Designing a minibinder for the bacterial protein C0617_11405

An aspartate stands on a helix of our target, the UPF0234 protein C0617_11405, beside a stretch of strands and acidic loops. A 78-residue minibinder is modelled against this site. Every structure here, and every gain, loss or tie, comes from computation rather than measurement.

The target, possibly one domain of the protein: MPSFDIVSKADMQEVDNAVNQTSKEIAQRYDFKGTHNEIALEEDSILLLGADDYKLDAMIDVLKGKLVRRSVSPKCLDFGKKEPASGGAVRQRVAIVQGVSKEKGKEIVKIVKETKIKVQAQIMEDQVRVTGKKIDDLQEVMGLLKKKDLGIELQFVNMRS

The starting binder: QRDEEAIREARRLRFRLFRRLRRRLERKQGENSGMTEAEVFRLLRQFSRAYYQALEENPRKTPEVLRRVFRRFIRALR

The two are predicted to dock like this:
């Protein structure tokens, strides 16, 4: 039976490159000079330390610009709570979203049902599988989902006839 | 190719050693050592810079360089 999968994946090589470029720019810019501002990548999150809230937000703006230039949607970033650190500094952990969450999967299933197109949407751990008898129906659902703003970046893969 | 596999291997090692270093630095910070959060981040950035430099110079030798740099950091924390 024809099907395709809905996934959400960030290109971690490009995220790594964007974080590195952000760190280099912050080290050279005059408006960061004389203050302690740091950015580092862990396996699944970005750690930020700003000398103050303004500097932290400025680092995030730089990071987003680097991501966009590398064709990585900033929608892959899930911003954690800003927390105070010593000396008036502000820290923030930014998770890198991989996969379709259960909550987002339920939203996708609801949207698919509302189309009234004869397909089935099934949540599968970190993705959603859409199955139907007609390839044209699958392509129509895919097109509708591409137009929706779901707050995360989606990829449509594994088309099977 | 062979360089792509070497790069992937080095990246996996980089994240593993980065996490071990971060945990060690945070433990040292919690021991009332005078180590600040800014110093923890700065040392983590120094480790990351060593990774990027080693990768640019020779991807196949990057794991060796990372292990050497990691051990140097750990020894300095004693």
């Amino acid at each position: 039976m024809p099907s395709f999968d809905i996934v959400s994946k960030a290109d971690m090589q490009e995220v790594d490159n964007a974080v590195n470029q952000t760190s280099k720019e912050i080290a050279q810019r005059y408006d960061f000079k004389g203050t302690h501002n740091e950015i580092a990548l862990e396996e699944d999150s970005i750690l930020l330390l700003g000398a103050d809230d303004y500097k932290l937000d400025a680092m995030i703006d730089v990071l987003k610009g680097k991501l966009v230039r590398r064709s990585v949607s900033p929608k892959c970033l899930d911003f954690g709570k800003k927390e105070p650190a010593s000396g008036g500094a502000v820290r923030q952990r930014v998770a890198i979203v991989q996969g379709v969450s259960k909550e987002k999967g339920k939203e996708i299933v609801k949207i698919v049902k509302e189309t009234k197109i004869k397909v089935q949407a099934q949540i599968m751990e970190d993705q959603v599988r859409v199955t139907g008898k007609k390839i044209d129906d699958l392509q129509e659902v895919m097109g509708l989902l591409k137009k929706k703003d779901l707050g995360i970046e989606l990829q449509f893969v594994n088309m099977r006839s | 190719q062979r360089d792509e596999e070497a790069i992937r291997e080095a990246r996996r090692l980089r994240f593993r050693l980065f996490r071990r270093l971060r945990r060690r630095l945070e433990r040292k910070q919690g021991e009332n050592s005078g180590m600040t959060e800014a110093e923890v981040f700065r040392l983590l950035r120094q480790f990351s810079r060593a990774y990027y430099q080693a990768l640019e110079e020779n991807p196949r030798k990057t794991p060796e360089v990372l292990r050497r740099v990691f051990r140097r950091f750990i020894r300095a924390l004693r």

Swaps always belong to the binder. Each mutant is made from, and compared with, the best design so far, called the reference.

Problem. What do R19H and Y52Q do to the predicted strength of the complex?

Solution. They weaken it, and the mutant cannot be placed reliably. In the reference, R19 on helix 1 forms a salt bridge with target E43, while Y52 on helix 2 hydrogen-bonds to target D16 and rests against D16 and N20. Losing either the charge or the ring could matter.

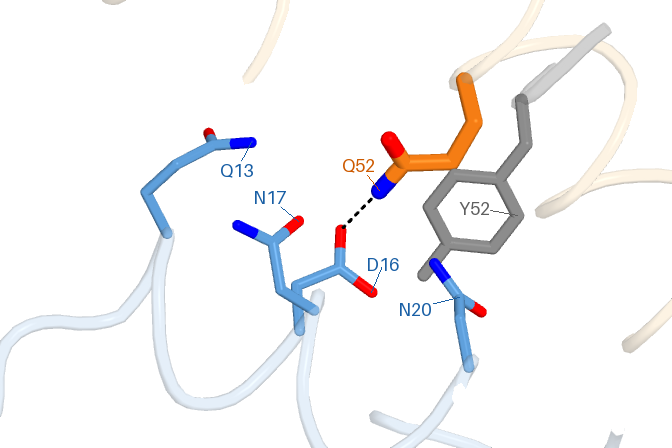
Y52Q near target D16 and N20, with the old side chain gray, the new one orange and target residues blue. Dashes in these pictures mark polar contacts in a single prediction; a bond that most other predictions lack is treated as absent in the text.

Problem. Do E37D and F41I, both on helix 2, help or hurt?

Solution. They hurt predicted binding, leaving the pose uncertain. Binder E37 normally pairs with target R91, and F41 covers the target's strand residues E38, L47 and L49. Both swaps keep the chemical class but shorten the reach; their effects cannot be separated.

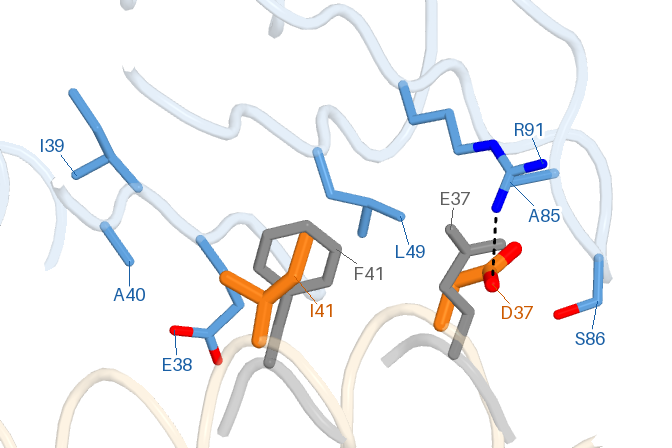
F41I and E37D near target E38, L49 and R91.

Problem. Which better describes the F15E, F18Y mutant: stronger than the reference, or weaker?

Solution. Weaker in the prediction, with no dependable pose. On helix 1, F15 lies against target L41, E42 and E43, and F18 against target A40 and E42. Y18 adds only a hydroxyl, whereas E15 brings negative charge toward an acidic loop, plausibly causing repulsion.

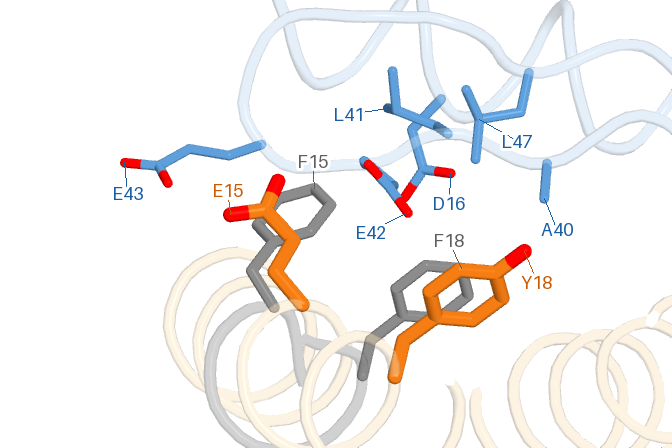
F18Y and F15E near target A40, L41, E42 and E43.

Problem. Is the binder improved by E37R and R42K?

Solution. It appears not; computed binding worsens and the placement becomes doubtful. Binder R42, on helix 2, only grazes target E38. The likelier cause is E37R, which replaces the partner of target R91 with a like charge.

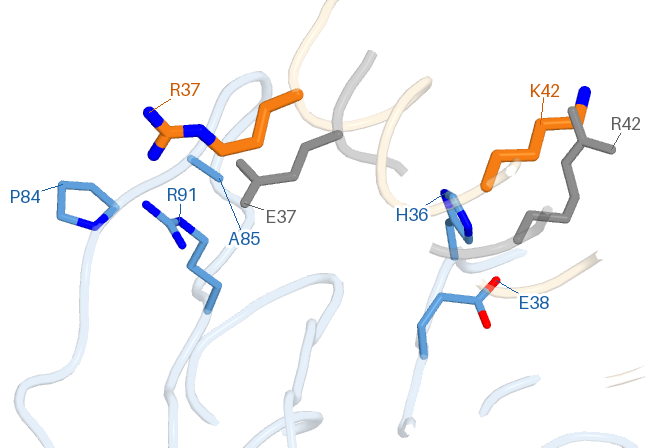
E37R and R42K near target E38 and R91.

Problem. Would R19N and F41I hurt the binder's grip?

Solution. Yes, binding is expected to weaken, and no clear pose emerges. Neutral asparagine cannot keep the salt bridge to target E43, and isoleucine alters the fit over target L47 and L49. Either may be responsible.

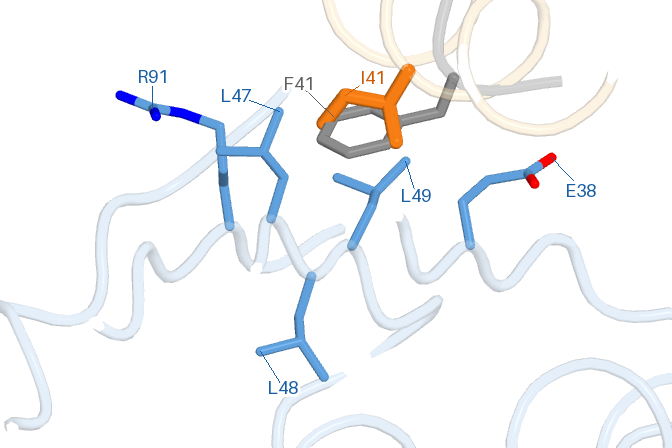
F41I near target E38, L47 and L49.

Problem. Compare the E37L, Y52F mutant with the reference: which is predicted to bind more tightly?

Solution. Neither; they look equivalent, so the reference stays. L37 gives up the salt bridge and merely brushes target L49, A85 and R91. F52 loses the hydrogen bonds but still leans on target D16 and N20, while binder R14 gains a hydrogen bond to the target's L41 backbone. The lost polar contacts seem dispensable here.

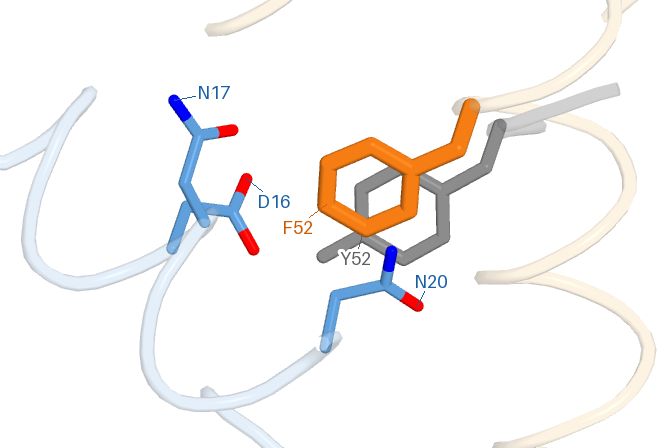
Y52F near target D16 and N20.

Problem. What do F15I and R19Q do to the modelled strength of the complex?

Solution. They weaken it, and the binder's position is unresolved. The swaps remove the ring lying on target L41, E42 and E43 and the charge paired with E43, perhaps loosening helix 1 from that loop.

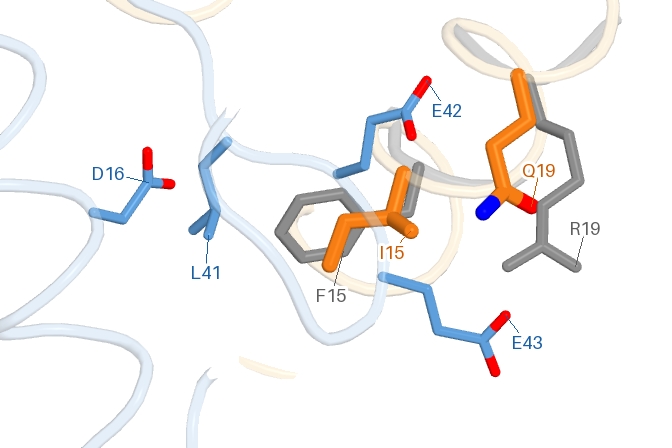
F15I and R19Q near target L41, E42 and E43.

Problem. Do R22P and E37N help or hurt?

Solution. They hurt predicted binding, with no trustworthy pose. Binder R22 forms a salt bridge with target E42, though it sits near the like-charged target R93. Proline removes that bridge and may distort helix 1, while N37 lacks the charge that paired with target R91.

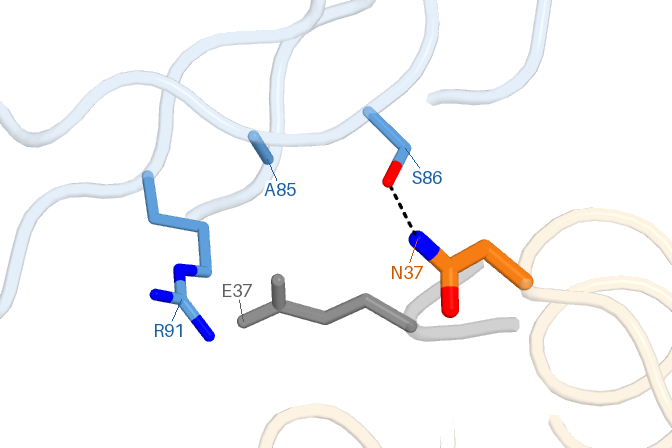
E37N near target A85, S86 and R91.

Problem. Is the F41I, R42E mutant a stronger binder than the reference, or a weaker one?

Solution. A weaker one, by prediction, and its docking is uncertain. Besides changing the contact with target L47 and L49, it puts an acid near target E38, which may repel it. F41I never appears alone, so its share is unknown.

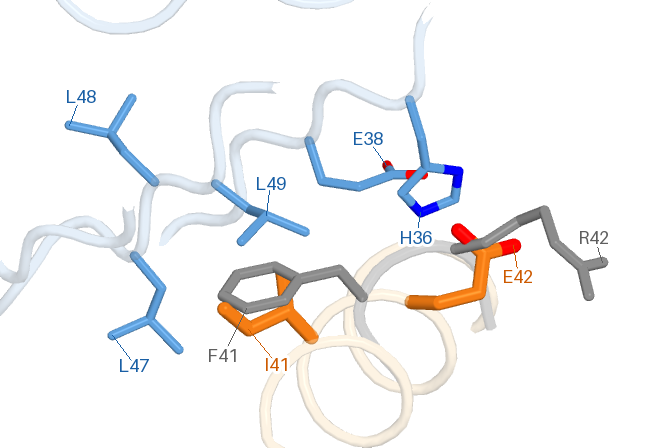
F41I and R42E near target E38, L47 and L49.

Problem. Is the binder improved by F15I and R22L?

Solution. Apparently not; modelled binding worsens, without a settled pose. Both original residues touch target E42. The replacements offer neither a flat ring nor a positive charge, probably a poor match for this acidic loop.

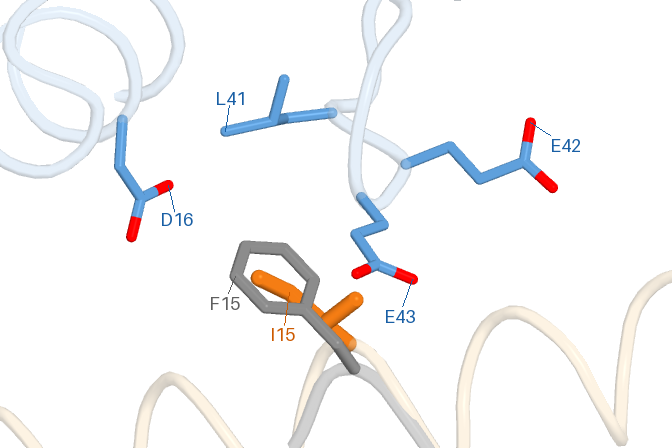
F15I near target L41, E42 and E43.

Problem. Would F41D and Y52D hurt the grip?

Solution. Yes, it is predicted to weaken, and the pose is unreliable. Aspartates replace rings facing target E38 and its neighbouring leucines, and target D16. Charge repulsion and lost packing are both plausible.

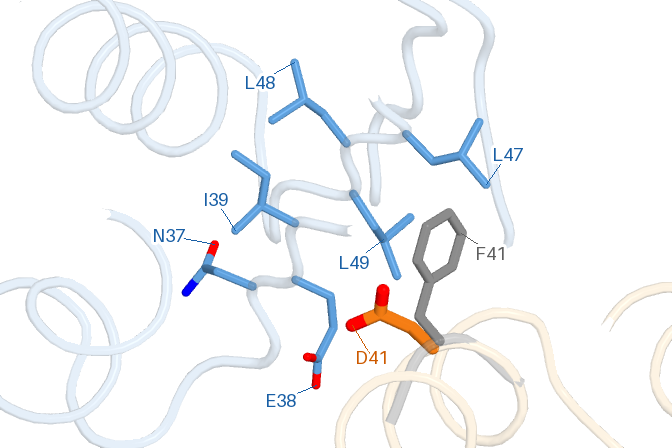
F41D near target E38, L47 and L49, with the mutant overlaid on the reference pose.

Problem. Which should bind more tightly, the F41R, Y52T mutant or the reference?

Solution. The reference, according to the prediction; the mutant finds no convincing placement. Arginine could suit target E38 but hardly the leucines L47 and L49, and threonine may be too short to reach target D16.

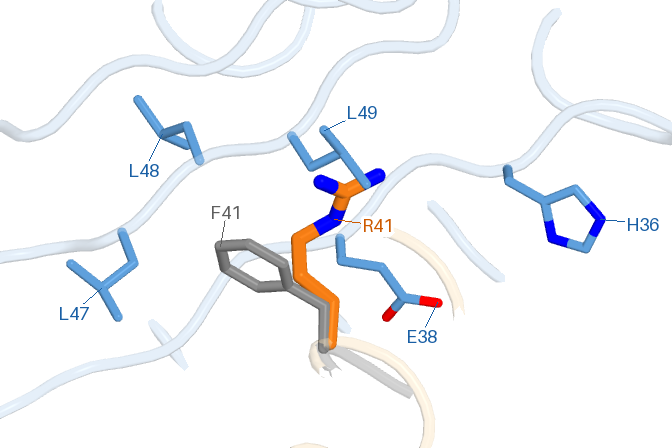
F41R near target E38, L47 and L49, with the mutant overlaid on the reference pose.

Problem. What do F41Y and Y52R do to the computed strength of the complex?

Solution. Nothing notable, so the starting design remains the reference. Y41 keeps the old packing and adds target L48, and binder F18 now meets target L47. R52 forms a salt bridge with target D16 and a hydrogen bond to N20. Position 52 can apparently do without a ring.

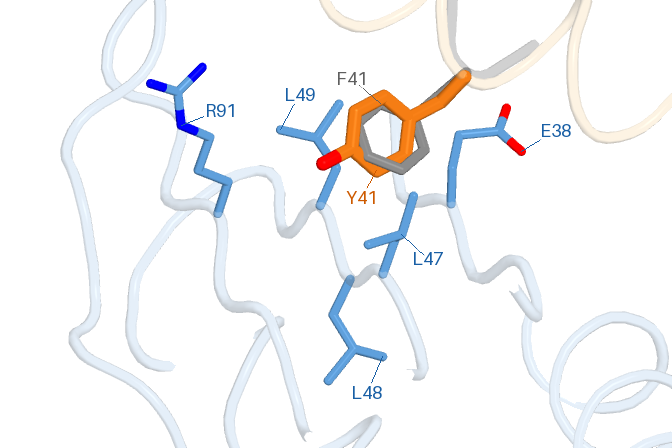
F41Y near target E38, L47, L48 and L49.

Problem. Do F15E and R22N help or hurt?

Solution. They hurt in the model, which cannot position the binder with confidence. An acid replaces the ring beside target E42 and E43, while the arginine paired with E42 disappears. Helix 1 probably complements this loop less well.

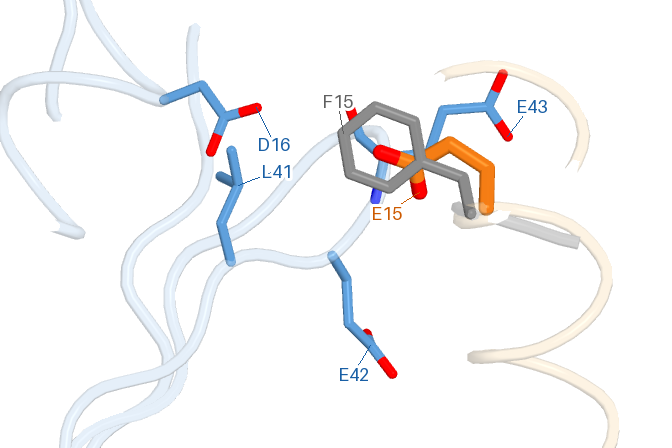
F15E near target E42 and E43, with the mutant overlaid on the reference pose.

Problem. Which better describes the F18Q, Y52H mutant: stronger than the reference, or weaker?

Solution. Far stronger, by prediction, and it becomes the reference. Q18 trades packing on target A40 and E42 for a hydrogen bond to the target's L41 backbone. H52 keeps a hydrogen bond to target D16, though not to its backbone, and still packs against D16 and N20. Binder F41 gains target A40, while binder R22 stops packing on target E42 and moves clear of R93. The backbone bond and eased repulsion may both contribute, but neither swap is isolated.

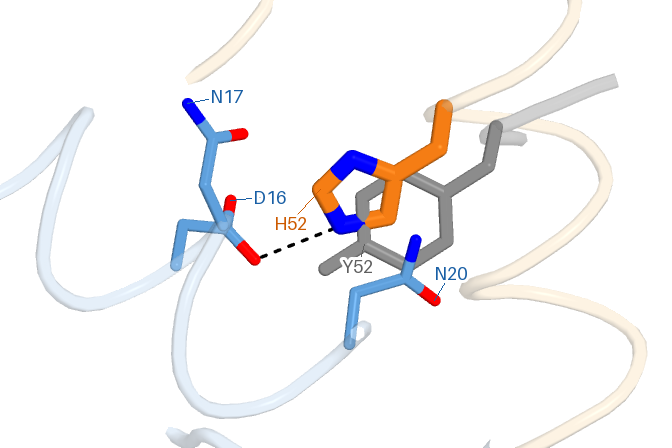
Y52H near target D16 and N20.

Problem. Is this binder improved by S33P and E37D?

Solution. It appears so; predicted binding strengthens and both swaps are kept. Loop position 33 makes no lasting target contact before or after, though proline may stiffen the loop. D37 retains the bridge to target R91, packs against L49 and A85, and hydrogen-bonds with S86, including its backbone. Binder F41 gains target L48, although binder R22 nears target R93 again. The shorter acid seems to fit closely, yet it fared worse alongside F41I, so context matters.

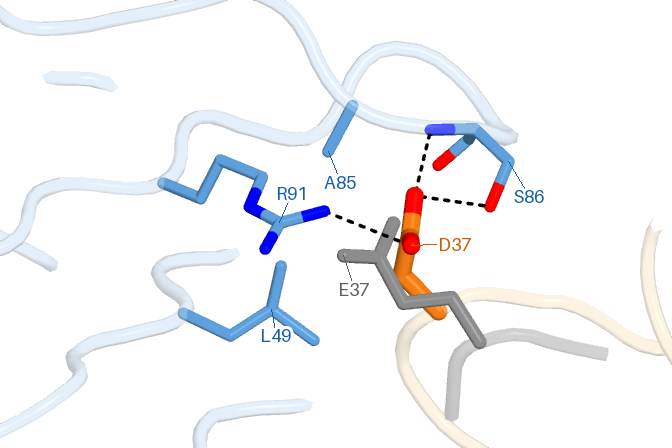
E37D near target L49, A85, S86 and R91.

Problem. Would R14K and F41Y hurt the grip?

Solution. Yes, modelled binding weakens. On helix 1, R14 has a salt bridge with target D16, which K14 only skims. Y41 loses target A40, and binder D37 loses target L49. Since F41Y was tolerated in another pairing, the lost bridge is the likelier cause.

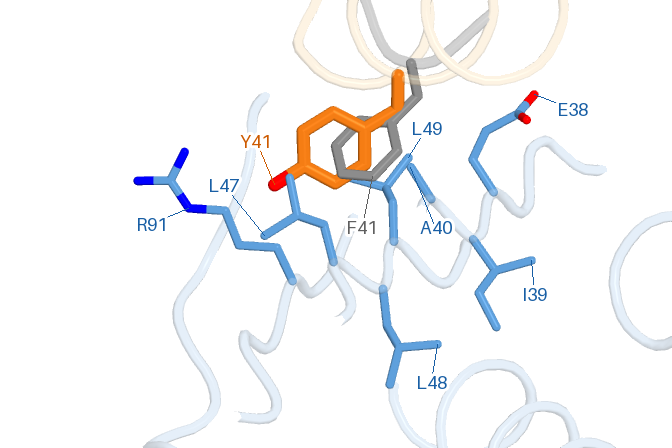
F41Y near target E38, A40, L47 and L49.

Problem. Compare the A38G, R45K mutant with the reference: which is expected to bind more tightly?

Solution. The reference, by a wide margin. Binder A38 rests on target H36, a contact that glycine leaves faint. K45 preserves the salt bridge R45 makes with target E38. Glycine may cost both packing and the stability of helix 2, though lysine could contribute.

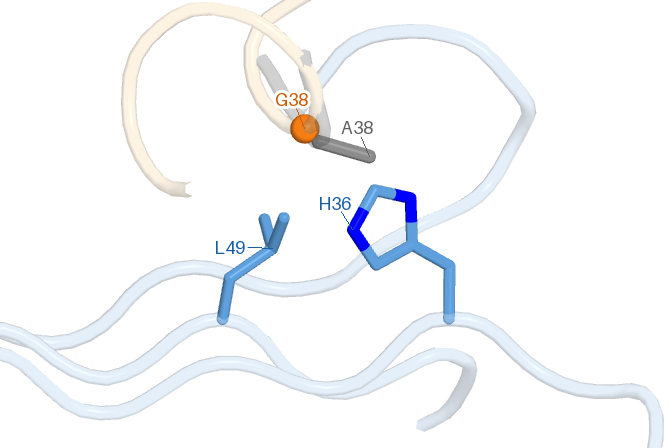
A38G near target H36 and L49.

Problem. What do F41V and S48N do to the predicted strength of the complex?

Solution. They strengthen it, and both are kept. V41 still covers target E38, L47 and L49, releasing A40 and L48. On helix 2, S48 has no stable contact, whereas N48 hydrogen-bonds to the target's L41 backbone. Binder A38 gains target L49 and binder R42 packs on target E38, while binder F15 loses target L41 and binder D37 loses target L49. The smaller valine may let helix 2 settle closer, or the new hydrogen bond may explain the gain.

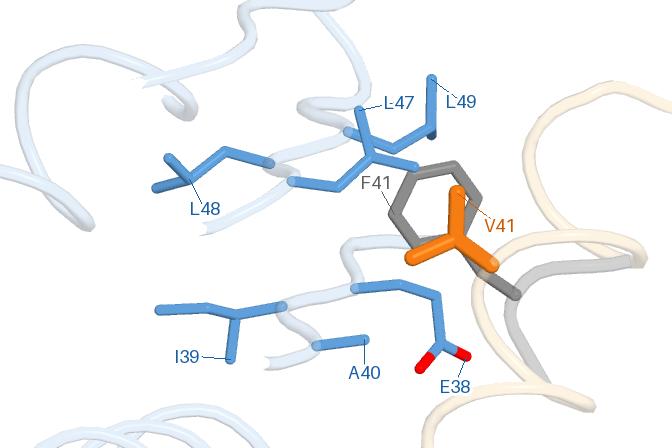
F41V near target E38, L47 and L49.

This mutant is the best overall, with a confidently modelled interface and far stronger predicted binding than the start. It carries F18Q, S33P, E37D, F41V, S48N and Y52H.

Its sequence: QRDEEAIREARRLRFRLQRRLRRRLERKQGENPGMTDAEVVRLLRQFNRAYHQALEENPRKTPEVLRRVFRRFIRALR

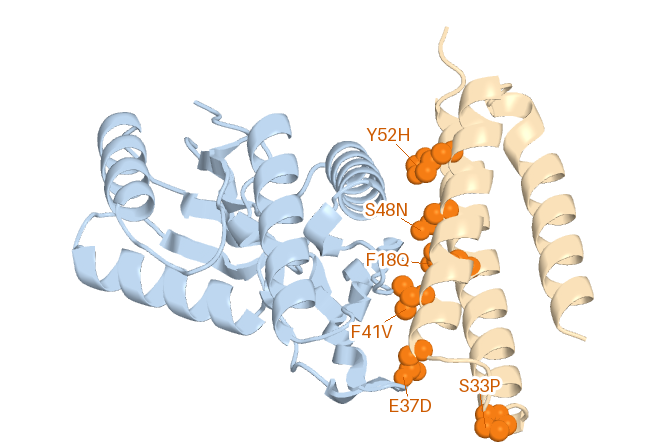
The final complex, with the target pale blue, the binder pale orange and changed side chains as orange spheres.

What does this target want? Although the evidence comes from paired swaps, the predictions favor binder arginines at 14, 19, 22 and 45, facing target D16, E43, E42 and E38, with F15 against the acidic loop. They favor amides at 18 and 48 that hydrogen-bond to the target's L41 backbone, histidine at 52 beside target D16, and aspartate at 37 between target S86 and R91. Alanine at 38 suits target H36, and an uncharged side chain at 41, valine in the best design, covers target L47 and L49. The predictions disfavor acids facing the target's acids, positive charge facing target R91, and proline or glycine at the helical contacts tried.